# Maturing a Nanobody Against a Phenylalanine-Bearing Helix

## The site and the starting design

The most distinctive feature of this site is a phenylalanine on a target helix, where three binder residues met in the starting design. The target is a DUF5335 family protein from Acidobacteriota, and the sequence shown may be only one domain of it. The binder is a nanobody, a single antibody domain that makes contact mainly through three loops, CDR1 to CDR3. Both chains are numbered sequentially as shown.

Target sequence: MTQTGKRHSWSTFLKFFSQQYQGRKTRIGVFEDGNDYWLESGLPLTGIDIDTHSDEPEVEIILGSFTHRVVNVRSITIHFSQSGEEDGIDVTSFDGKNTILRFEDV

Starting nanobody: QVQLVESGGGLVQAEGSLRLSCLVSGDNVILLLAGWYRQAPGKQREFVARIFGEDDIDYADSVRGRFTISKDNSKKTLYLQMGSLQPEDTAVYYCRLSQGGVYWGQGTQVTVSS

Computed backbone of the complex, before any changes:
Amino acid sequence: MTQTGKRHSWSTFLKFFSQQYQGRKTRIGVFEDGNDYWLESGLPLTGIDIDTHSDEPEVEIILGSFTHRVVNVRSITIHFSQSGEEDGIDVTSFDGKNTILRFEDV
Amino acid sequence: QVQLVESGGGLVQAEGSLRLSCLVSGDNVILLLAGWYRQAPGKQREFVARIFGEDDIDYADSVRGRFTISKDNSKKTLYLQMGSLQPEDTAVYYCRLSQGGVYWGQGTQVTVSS
């Protein structure tokens, strides 16, 4: 699991990100070629975890009582607002799905 | 508690250079997601540059090719090397750290005269 060039410690970043924005209202959706599905909205961020148990990492996004798991993760990208502040995470799977988490009140 | 202190601002002529520093103090600081922002009088604070990890760097289009962000993890210091400075770069420059919370410095004034 890498961005261009070198690997990052995504586990450490996601821990900090989750602490930093704990309780922030979010929306989450899954997007792939021509098909867009918003799964939930208005849910509080509880945590984002990464599991590197195997060769194919998994990301678990926890929004209150809602949990979404992304398998076969290819990449994770921090999304930034126009003002340059973190406002979400994109998780891309090898099957071409793009899971998008965004803060609602940015 | 995390504290950020900017330094290195001042008055410089157009086409000049300036190097800003941001010293970060506090427990368990690792400079994972850090950046520079600026605010000119009467304008909103705007993004200038950020670094994520060791080599994931991004710049605002208005400074790309002229400014360079870097860091020294052992000194817990973030840098902004500013070259080819123009009057429109005049602003208060702030550093920002995102690490379990969002932390801002108090800013350092950069003034570019023509």
């Amino acid at each position: 699991m890498t961005q261009t060039g070198k690997r990052h410690s995504w586990s450490t970043f996601l821990k900090f990100f989750s602490q930093q924005y704990q309780g922030r209202k979010t929306r989450i959706g899954v997007f792939e070629d021509g098909n867009d599905y918003w799964l939930e909205s208005g849910l509080p961020l509880t945590g984002i975890d990464i599991d590197t148990h195997s060769d194919e990492p998994e990301v678990e996004i926890i929004l209150g009582s809602f949990t979404h798991r992304v398998v076969n993760v290819r990449s994770i990208t921090i999304h930034f607002s126009q003002s340059g502040e973190e406002d979400g995470i994109d998780v891309t799977s090898f099957d071409g799905k793009n899971t998008i988490l965004r803060f609602e009140d940015v | 508690q995390v504290q950020l202190v900017e330094s290195g601002g001042g008055l410089v002529q157009a086409e000049g250079s300036l190097r800003l520093s941001c010293l970060v103090s506090g427990d368990n600081v690792i400079l994972l997601l850090a950046g520079w922002y600026r605010q000119a009088p009467g304008k909103q604070r705007e993004f200038v540059a950020r670094i994520f990890g060791e080599d994931d760097i991004d710049y605002a289009d208005s400074v790309r090719g002229r400014f360079t962000i870097s860091k020294d993890n052992s000194k817990k210091t973030l840098y902004l090397q500013m070259g080819s400075l123009q009057p429109e770069d005049t602003a208060v420059y702030y550093c920002r750290l995102s690490q379990g919370g969002v932390y801002w410095g108090q800013g350092t004034q950069v003034t570019v005269s023509s």

The phenylalanine is the target's Phe16. In the starting design, the binder's Ile30 and Leu32 (CDR1) and Gln99 (CDR3) packed against it. Leu32 also reached the target's Thr12 and Phe13, while Phe52 in CDR2 covered Trp10, Phe13 and Ile78. Leu33 and Arg50 lay against Phe80. At the other end of the site, the binder's Arg96 formed a salt bridge with the target's Glu86, and several CDR3 residues hydrogen-bonded to Gln20.

Every structure and every binding effect described here is a prediction from computed models, not a laboratory measurement. Each round tried one or two mutations on the incumbent, the best design so far.

## The salt bridge at Glu86

Round 1 made a single mutation in CDR3, Arg96Lys. It was predicted to weaken binding severely, so the starting design remained the incumbent. Arg96 had paired with the target's Glu86, but with lysine the model could no longer place the nanobody confidently. Lysine keeps the positive charge, so charge alone was probably not enough here; arginine's broader, flatter charged group may matter.

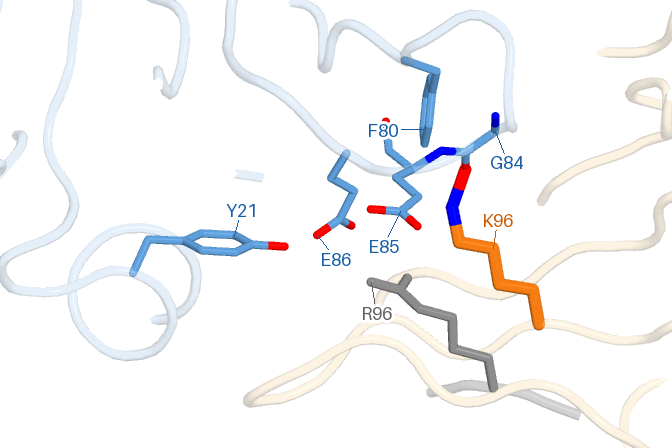
Close-up of Arg96Lys, with the old side chain gray, the new one orange and target residues, including Glu85 and Glu86, blue. In every panel, a dashed line is a polar contact in that particular model; the text counts only contacts that most of the models share.

Round 2 combined Ile30Thr in CDR1 with Arg96Phe in CDR3. Binding was again predicted to weaken severely, and the incumbent stood. Ile30 had packed on the target's Phe16 and Arg96 had bridged to Glu86; with both replaced, no reliable placement emerged. Phenylalanine cannot answer Glu86's negative charge, a likely contributor, though the pair was not tested separately.

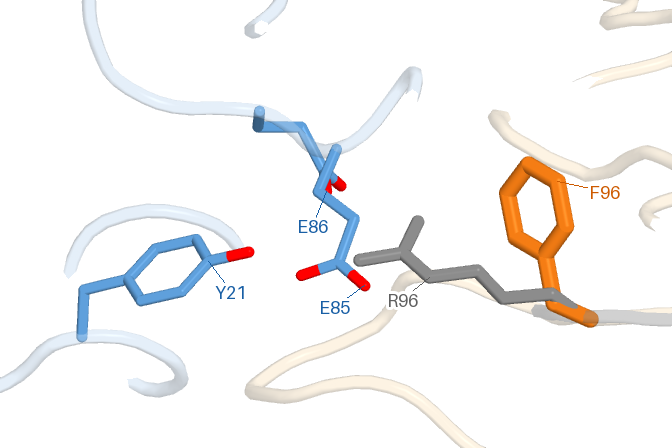
Close-up of Arg96Phe, laid onto the earlier design's pose, near the target's Tyr21, Glu85 and Glu86.

## The CDR2 edge and the CDR1 core

Round 3 changed two CDR2 residues, Gly53Leu and Asp55Thr. Together they were predicted to leave binding about the same, and the incumbent was kept. Gly53 had made no lasting contact, whereas Leu53 packed on the target's Ser9. Asp55 had only grazed Lys6, and Thr55 made no steady contact. Elsewhere, the binder's Leu33 lost its contact with Glu86. The new contact may have gained little because Ser9 is small and polar.

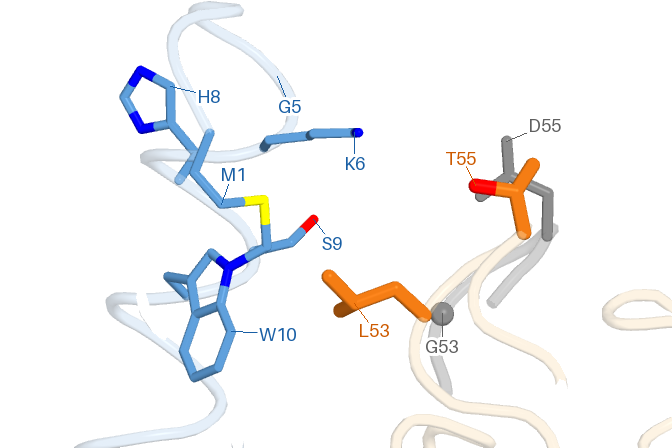
Close-up of Gly53Leu and Asp55Thr, with target residues including Lys6, Ser9 and Trp10.

Round 4 made one CDR1 mutation, Leu32Phe. It was predicted to weaken binding severely, leaving the incumbent in place. Leu32 had packed on the target's Thr12, Phe13 and Phe16, and the phenylalanine version gave no trustworthy pose. Both side chains are hydrophobic, so the larger size of phenylalanine is the likelier problem.

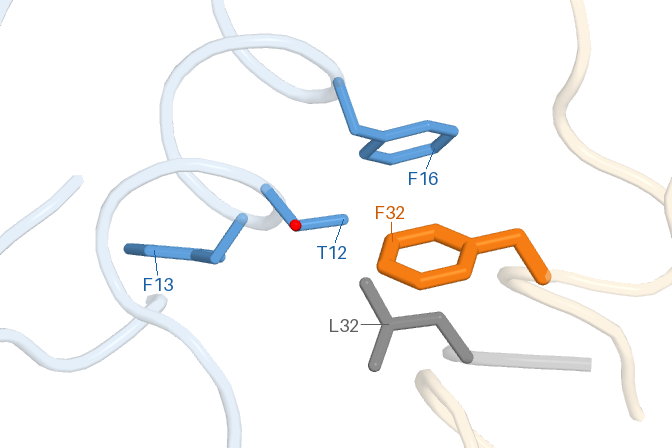
Close-up of Leu32Phe beside the target's Thr12, Phe13 and Phe16.

## Glycine 100 and its surroundings

Round 5 paired Gly53Lys in CDR2 with Gly100Ala in CDR3. The combination was predicted to weaken binding severely, and the incumbent did not change. Gly53 had lacked a steady contact, while Gly100 had made a hydrogen bond from its backbone to the target's Gln20. The modelled complex lost its definition, and the earlier contacts do not show which mutation was responsible.

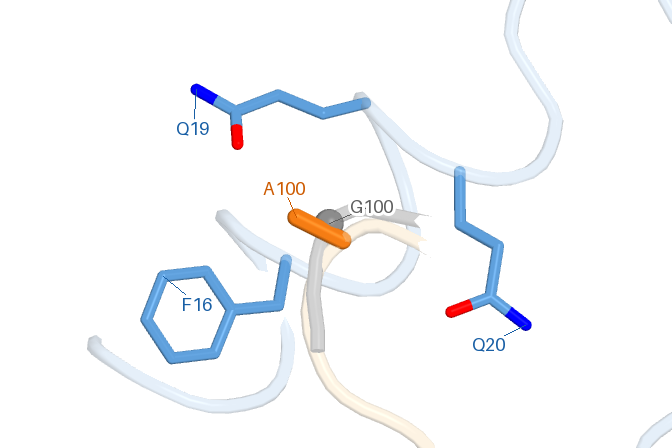
Close-up of Gly100Ala near the target's Phe16, Gln19 and Gln20.

Round 6 paired Ile30Asp in CDR1 with Gly100Phe in CDR3. This pair was predicted to strengthen binding and became the new incumbent. Asp30 lost Ile30's packing on the target's Phe16, and Phe100 gave up the backbone hydrogen bond to Gln20 while only just reaching Phe16. Around them, Ser98 and Val102 began packing on Phe16, and Leu32 on Ser9. In exchange, Leu33 let go of Glu86, Ser98 lost its hydrogen bond to Gln20, and Gln99 left Phe16. The added hydrophobic bulk of Phe100 may have helped, but the two mutations were never separated.

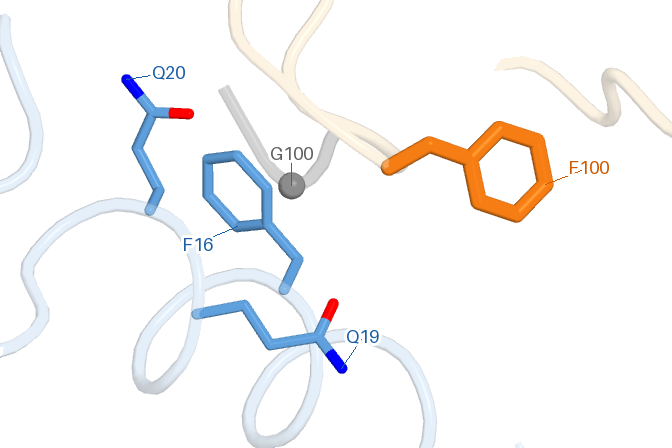
Close-up of Gly100Phe near the target's Phe16, Gln19 and Gln20.

Round 7 combined Leu32Tyr in CDR1 with Phe52Val in CDR2. Together they were predicted to weaken binding, and the incumbent held. Tyr32 still packed on the target's Thr12 and Phe13, exchanging Ser9 for Phe16. Val52 kept only Ile78, where Phe52 had also covered Ser9, Trp10 and Phe13. The whole pose shifted: Leu33 moved from Phe80 to Phe16 and Glu86, Phe100 gained a backbone hydrogen bond to Gln20, and Ser98 and Val102 left Phe16. Valine's smaller surface is a plausible cause, though Tyr32 may share the blame.

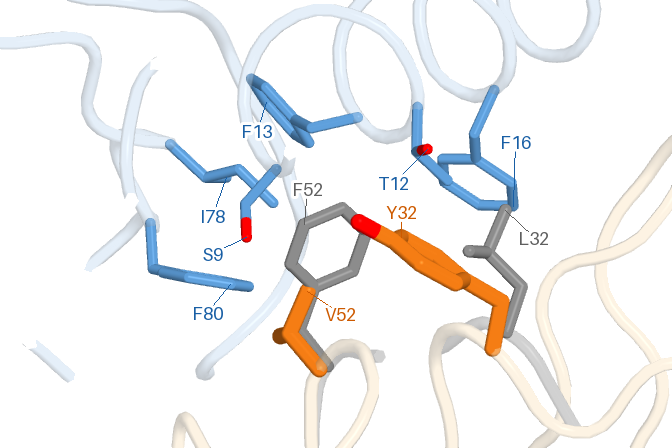
Close-up of Leu32Tyr and Phe52Val, with the old binder laid onto the new pose, near target residues including Phe13, Phe16 and Ile78.

## CDR3 between Gln20 and Glu86

Round 8 made one mutation near the end of CDR3, Val102Thr. It was predicted to weaken binding severely, and the incumbent remained. Val102 had packed on the target's Phe16 and Gln20, but the threonine variant had no dependable pose. The two side chains are similar in size, so threonine's polar group is the more likely culprit beside Phe16.

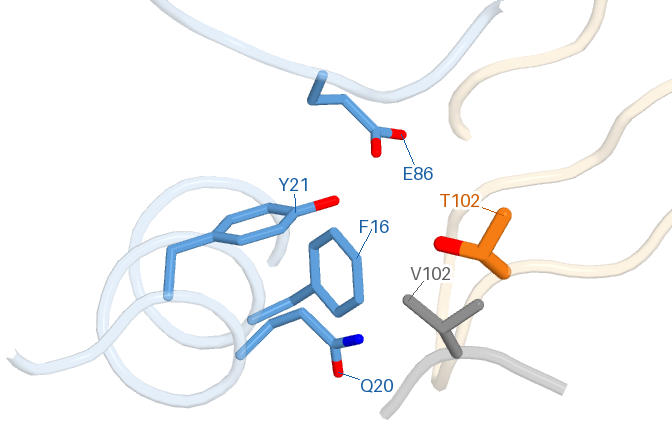
Close-up of Val102Thr, with target residues including Phe16 and Gln20.

Round 9 tested Ser98Lys, also in CDR3. A severe weakening of binding was predicted, and the incumbent was retained. Ser98 had packed on the target's Phe16 and hydrogen-bonded to Glu86. Lysine might seem suited to that acidic residue, yet the model did not settle on a binding mode. A possible reason is that a long, charged side chain fits poorly against Phe16.

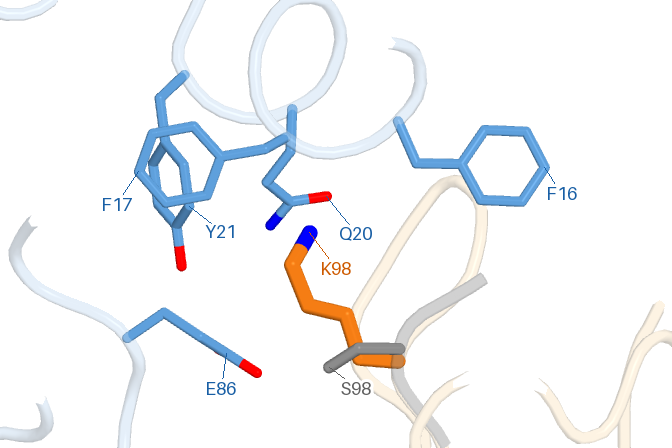
Close-up of Ser98Lys, with target residues including Phe16, Gln20 and Glu86.

Round 10 returned to the salt bridge with Arg96His. This mutation, too, was predicted to weaken binding severely, so the incumbent carried on. Arg96 had still been paired with the target's Glu86, and histidine left the complex without a clear arrangement. Histidine is shorter and often uncharged, which probably makes it a poorer partner for glutamate.

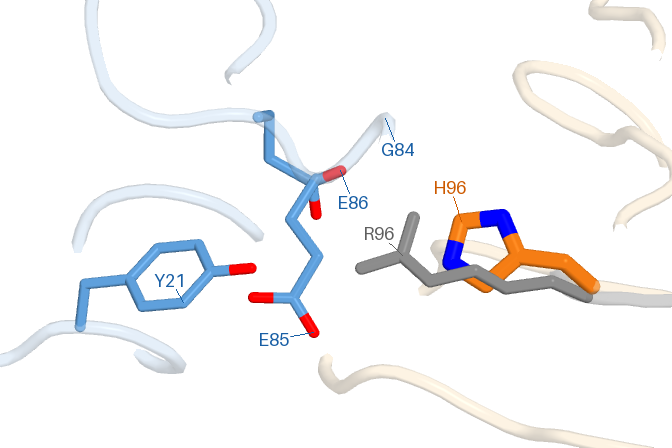
Close-up of Arg96His, laid onto the earlier design's pose, near target residues including Glu85 and Glu86.

Round 11 combined Arg50Gly in CDR2 with Arg96Met in CDR3. The predicted result was a severe weakening of binding, and the incumbent was unchanged. Arg50 had packed on the target's Phe80, and Arg96 had bridged to Glu86. The variant could not be docked convincingly in the model. Methionine has no charge to offer Glu86, but glycine also removed the side chain at position 50, so the damage cannot be assigned.

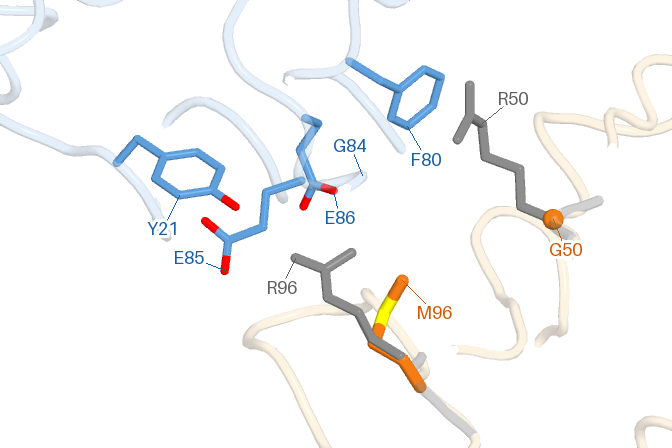
Close-up of Arg96Met and Arg50Gly, laid onto the earlier design's pose, near target residues including Phe80 and Glu86.

## The CDR3 face toward Phe16

Round 12 made a single mutation, Ser98Leu. It was predicted to strengthen binding and became the incumbent. Ser98 had packed on the target's Phe16 and hydrogen-bonded to Glu86. Leu98 gave up that hydrogen bond but packed on Phe13, Phe16, Gln20 and Glu86. Asp30 and Leu32 also gained contact with Phe16, and Leu33 with Phe13, while Phe52 lost Ser9 and Val102 lost Phe16. The larger hydrophobic side chain probably suited the two phenylalanines better than serine did.

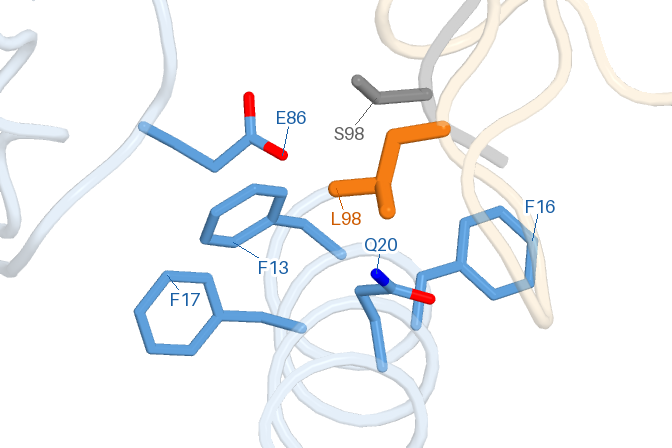
Close-up of Ser98Leu, with target residues including Phe13, Phe16 and Gln20.

Round 13 changed two CDR3 residues, Leu98Arg and Phe100Gly. Binding was predicted to weaken severely, and the incumbent was kept. Leu98 had the contacts just described, and Phe100 by now packed on the target's Lys15, Phe16 and Gln19. Without both, the modelled interface became uncertain. The joint loss of two hydrophobic side chains is a reasonable explanation, but not one that separates them.

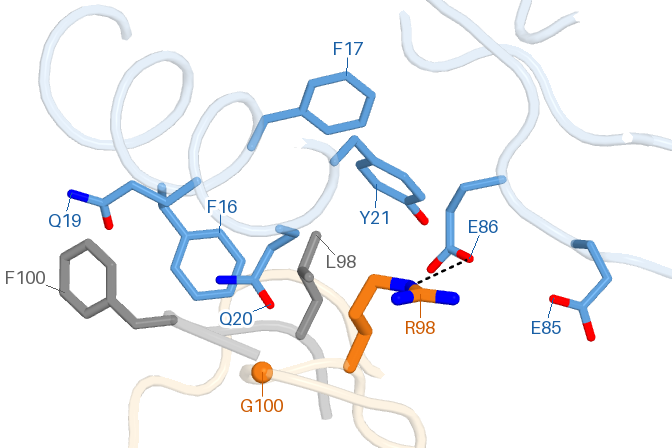
Close-up of Leu98Arg and Phe100Gly, with target residues including Phe16, Gln19 and Gln20.

Round 14 tested Gly101Arg. It was predicted to strengthen binding and was carried forward as the incumbent. Oddly, the new side chain explains little: Gly101 had only brushed the target's Gln20, and Arg101 did no more. The one recorded gain was next door, where Phe100 formed a backbone-to-backbone hydrogen bond with Gln20. That may have contributed, but the contacts do not fully account for the result.

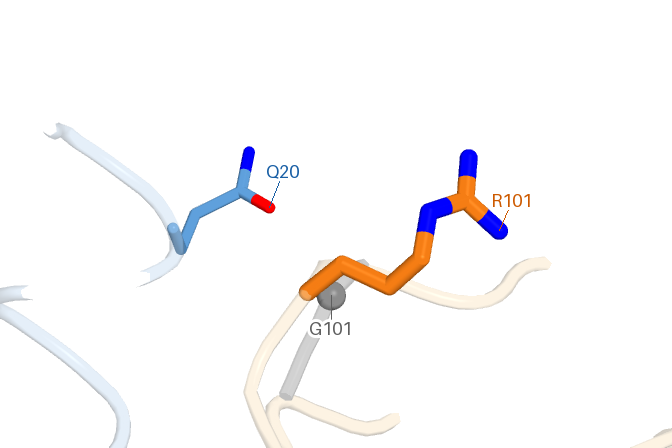
Close-up of Gly101Arg near the target's Gln20.

## CDR1 and CDR3 together

Round 15 paired Leu33Phe in CDR1 with Arg96Tyr in CDR3. The pair was predicted to weaken binding severely, and the incumbent survived. Leu33 had packed on the target's Phe13 and Phe80. Arg96 had hydrogen-bonded to Tyr21, packed on Glu85 and bridged to Glu86. The double variant produced no convincing complex. Tyrosine's lack of positive charge may have cost the salt bridge, though Phe33 could also have done harm.

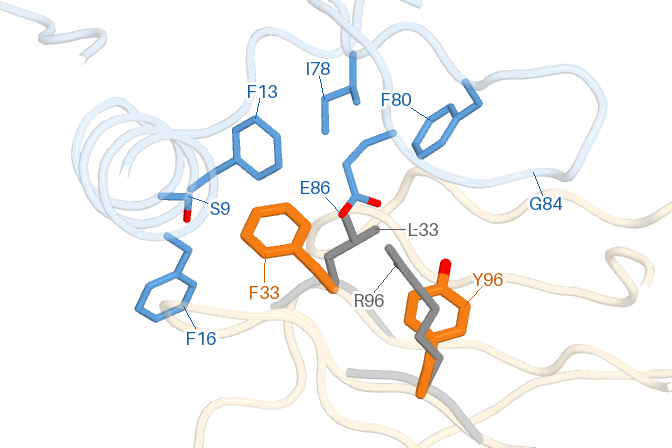
Close-up of Leu33Phe and Arg96Tyr, laid onto the earlier design's pose, near target residues including Phe13, Phe80 and Glu86.

Round 16 combined Asp30Ile in CDR1, which restored the original residue, with Gln99Tyr in CDR3. Together they were predicted to strengthen binding, and the result became the incumbent. Both positions had already packed on the target's Phe16, and both still did. Leu33 lost Phe13, and Leu98 lost Glu86. Exchanging a charged and a polar side chain for a hydrophobic and an aromatic one probably suited Phe16 better, but the pair leaves their shares unknown.

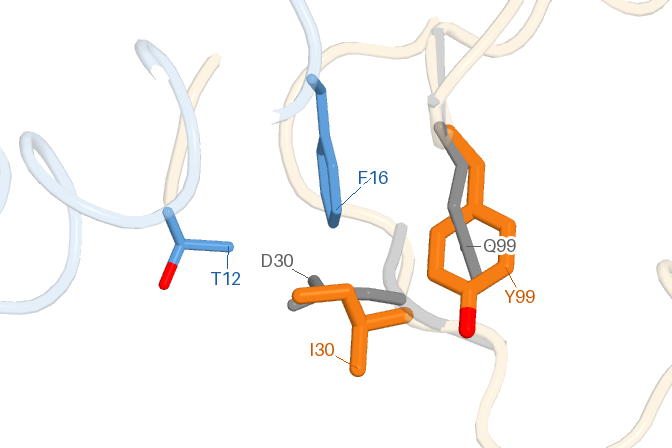
Close-up of Asp30Ile and Gln99Tyr near the target's Thr12 and Phe16.

## The assembled interface

The round 16 design was the best overall, with binding predicted to be far stronger than that of the starting design. It differed from the start at four neighboring CDR3 positions: Ser98Leu, Gln99Tyr, Gly100Phe and Gly101Arg.

Final nanobody: QVQLVESGGGLVQAEGSLRLSCLVSGDNVILLLAGWYRQAPGKQREFVARIFGEDDIDYADSVRGRFTISKDNSKKTLYLQMGSLQPEDTAVYYCRLLYFRVYWGQGTQVTVSS

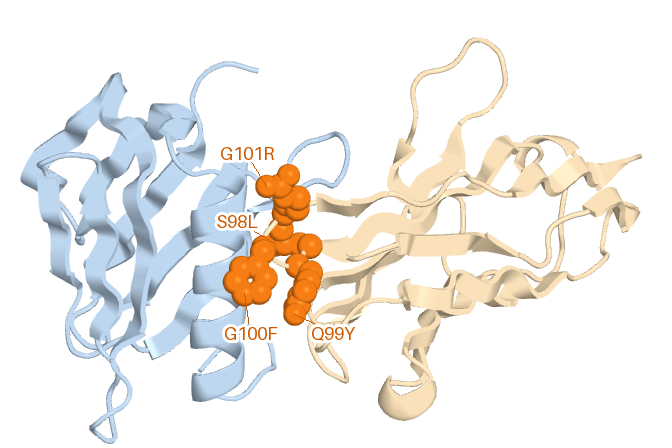
The whole final complex, with the target pale blue, the binder pale orange and the side chains that differ from the start shown as orange spheres.

## What this target wants from a binder

The predictions favor a hydrophobic surface over the target's Phe13 and Phe16, anchored at one end by a positive charge. Position 98 gives the clearest lesson: leucine alone improved on serine, lysine alone failed, and arginine failed alongside the loss of Phe100. Phenylalanine at 100 and tyrosine at 99 belong to the best design, but each arrived with a change at position 30, so their separate value is unproven. Position 30 itself is unresolved, since both aspartate and isoleucine appeared in improving pairs.

Position 96 should stay arginine, facing the target's Glu86. Lysine and histidine each failed alone, and phenylalanine, methionine and tyrosine failed in pairs. Position 102 favors valine over threonine. Position 32 favors leucine: phenylalanine failed alone, and tyrosine appeared in a weaker pair. Keeping Leu33, Arg50 and Phe52 is also sensible, though their replacements were tested only in combination.

At position 101, arginine was favored for reasons the contacts leave unclear. The CDR2 edge at 53 and 55 offered no demonstrated gain. Above all, the predictions advise against placing charge at position 98 beside Phe16, or giving up the arginine that meets Glu86.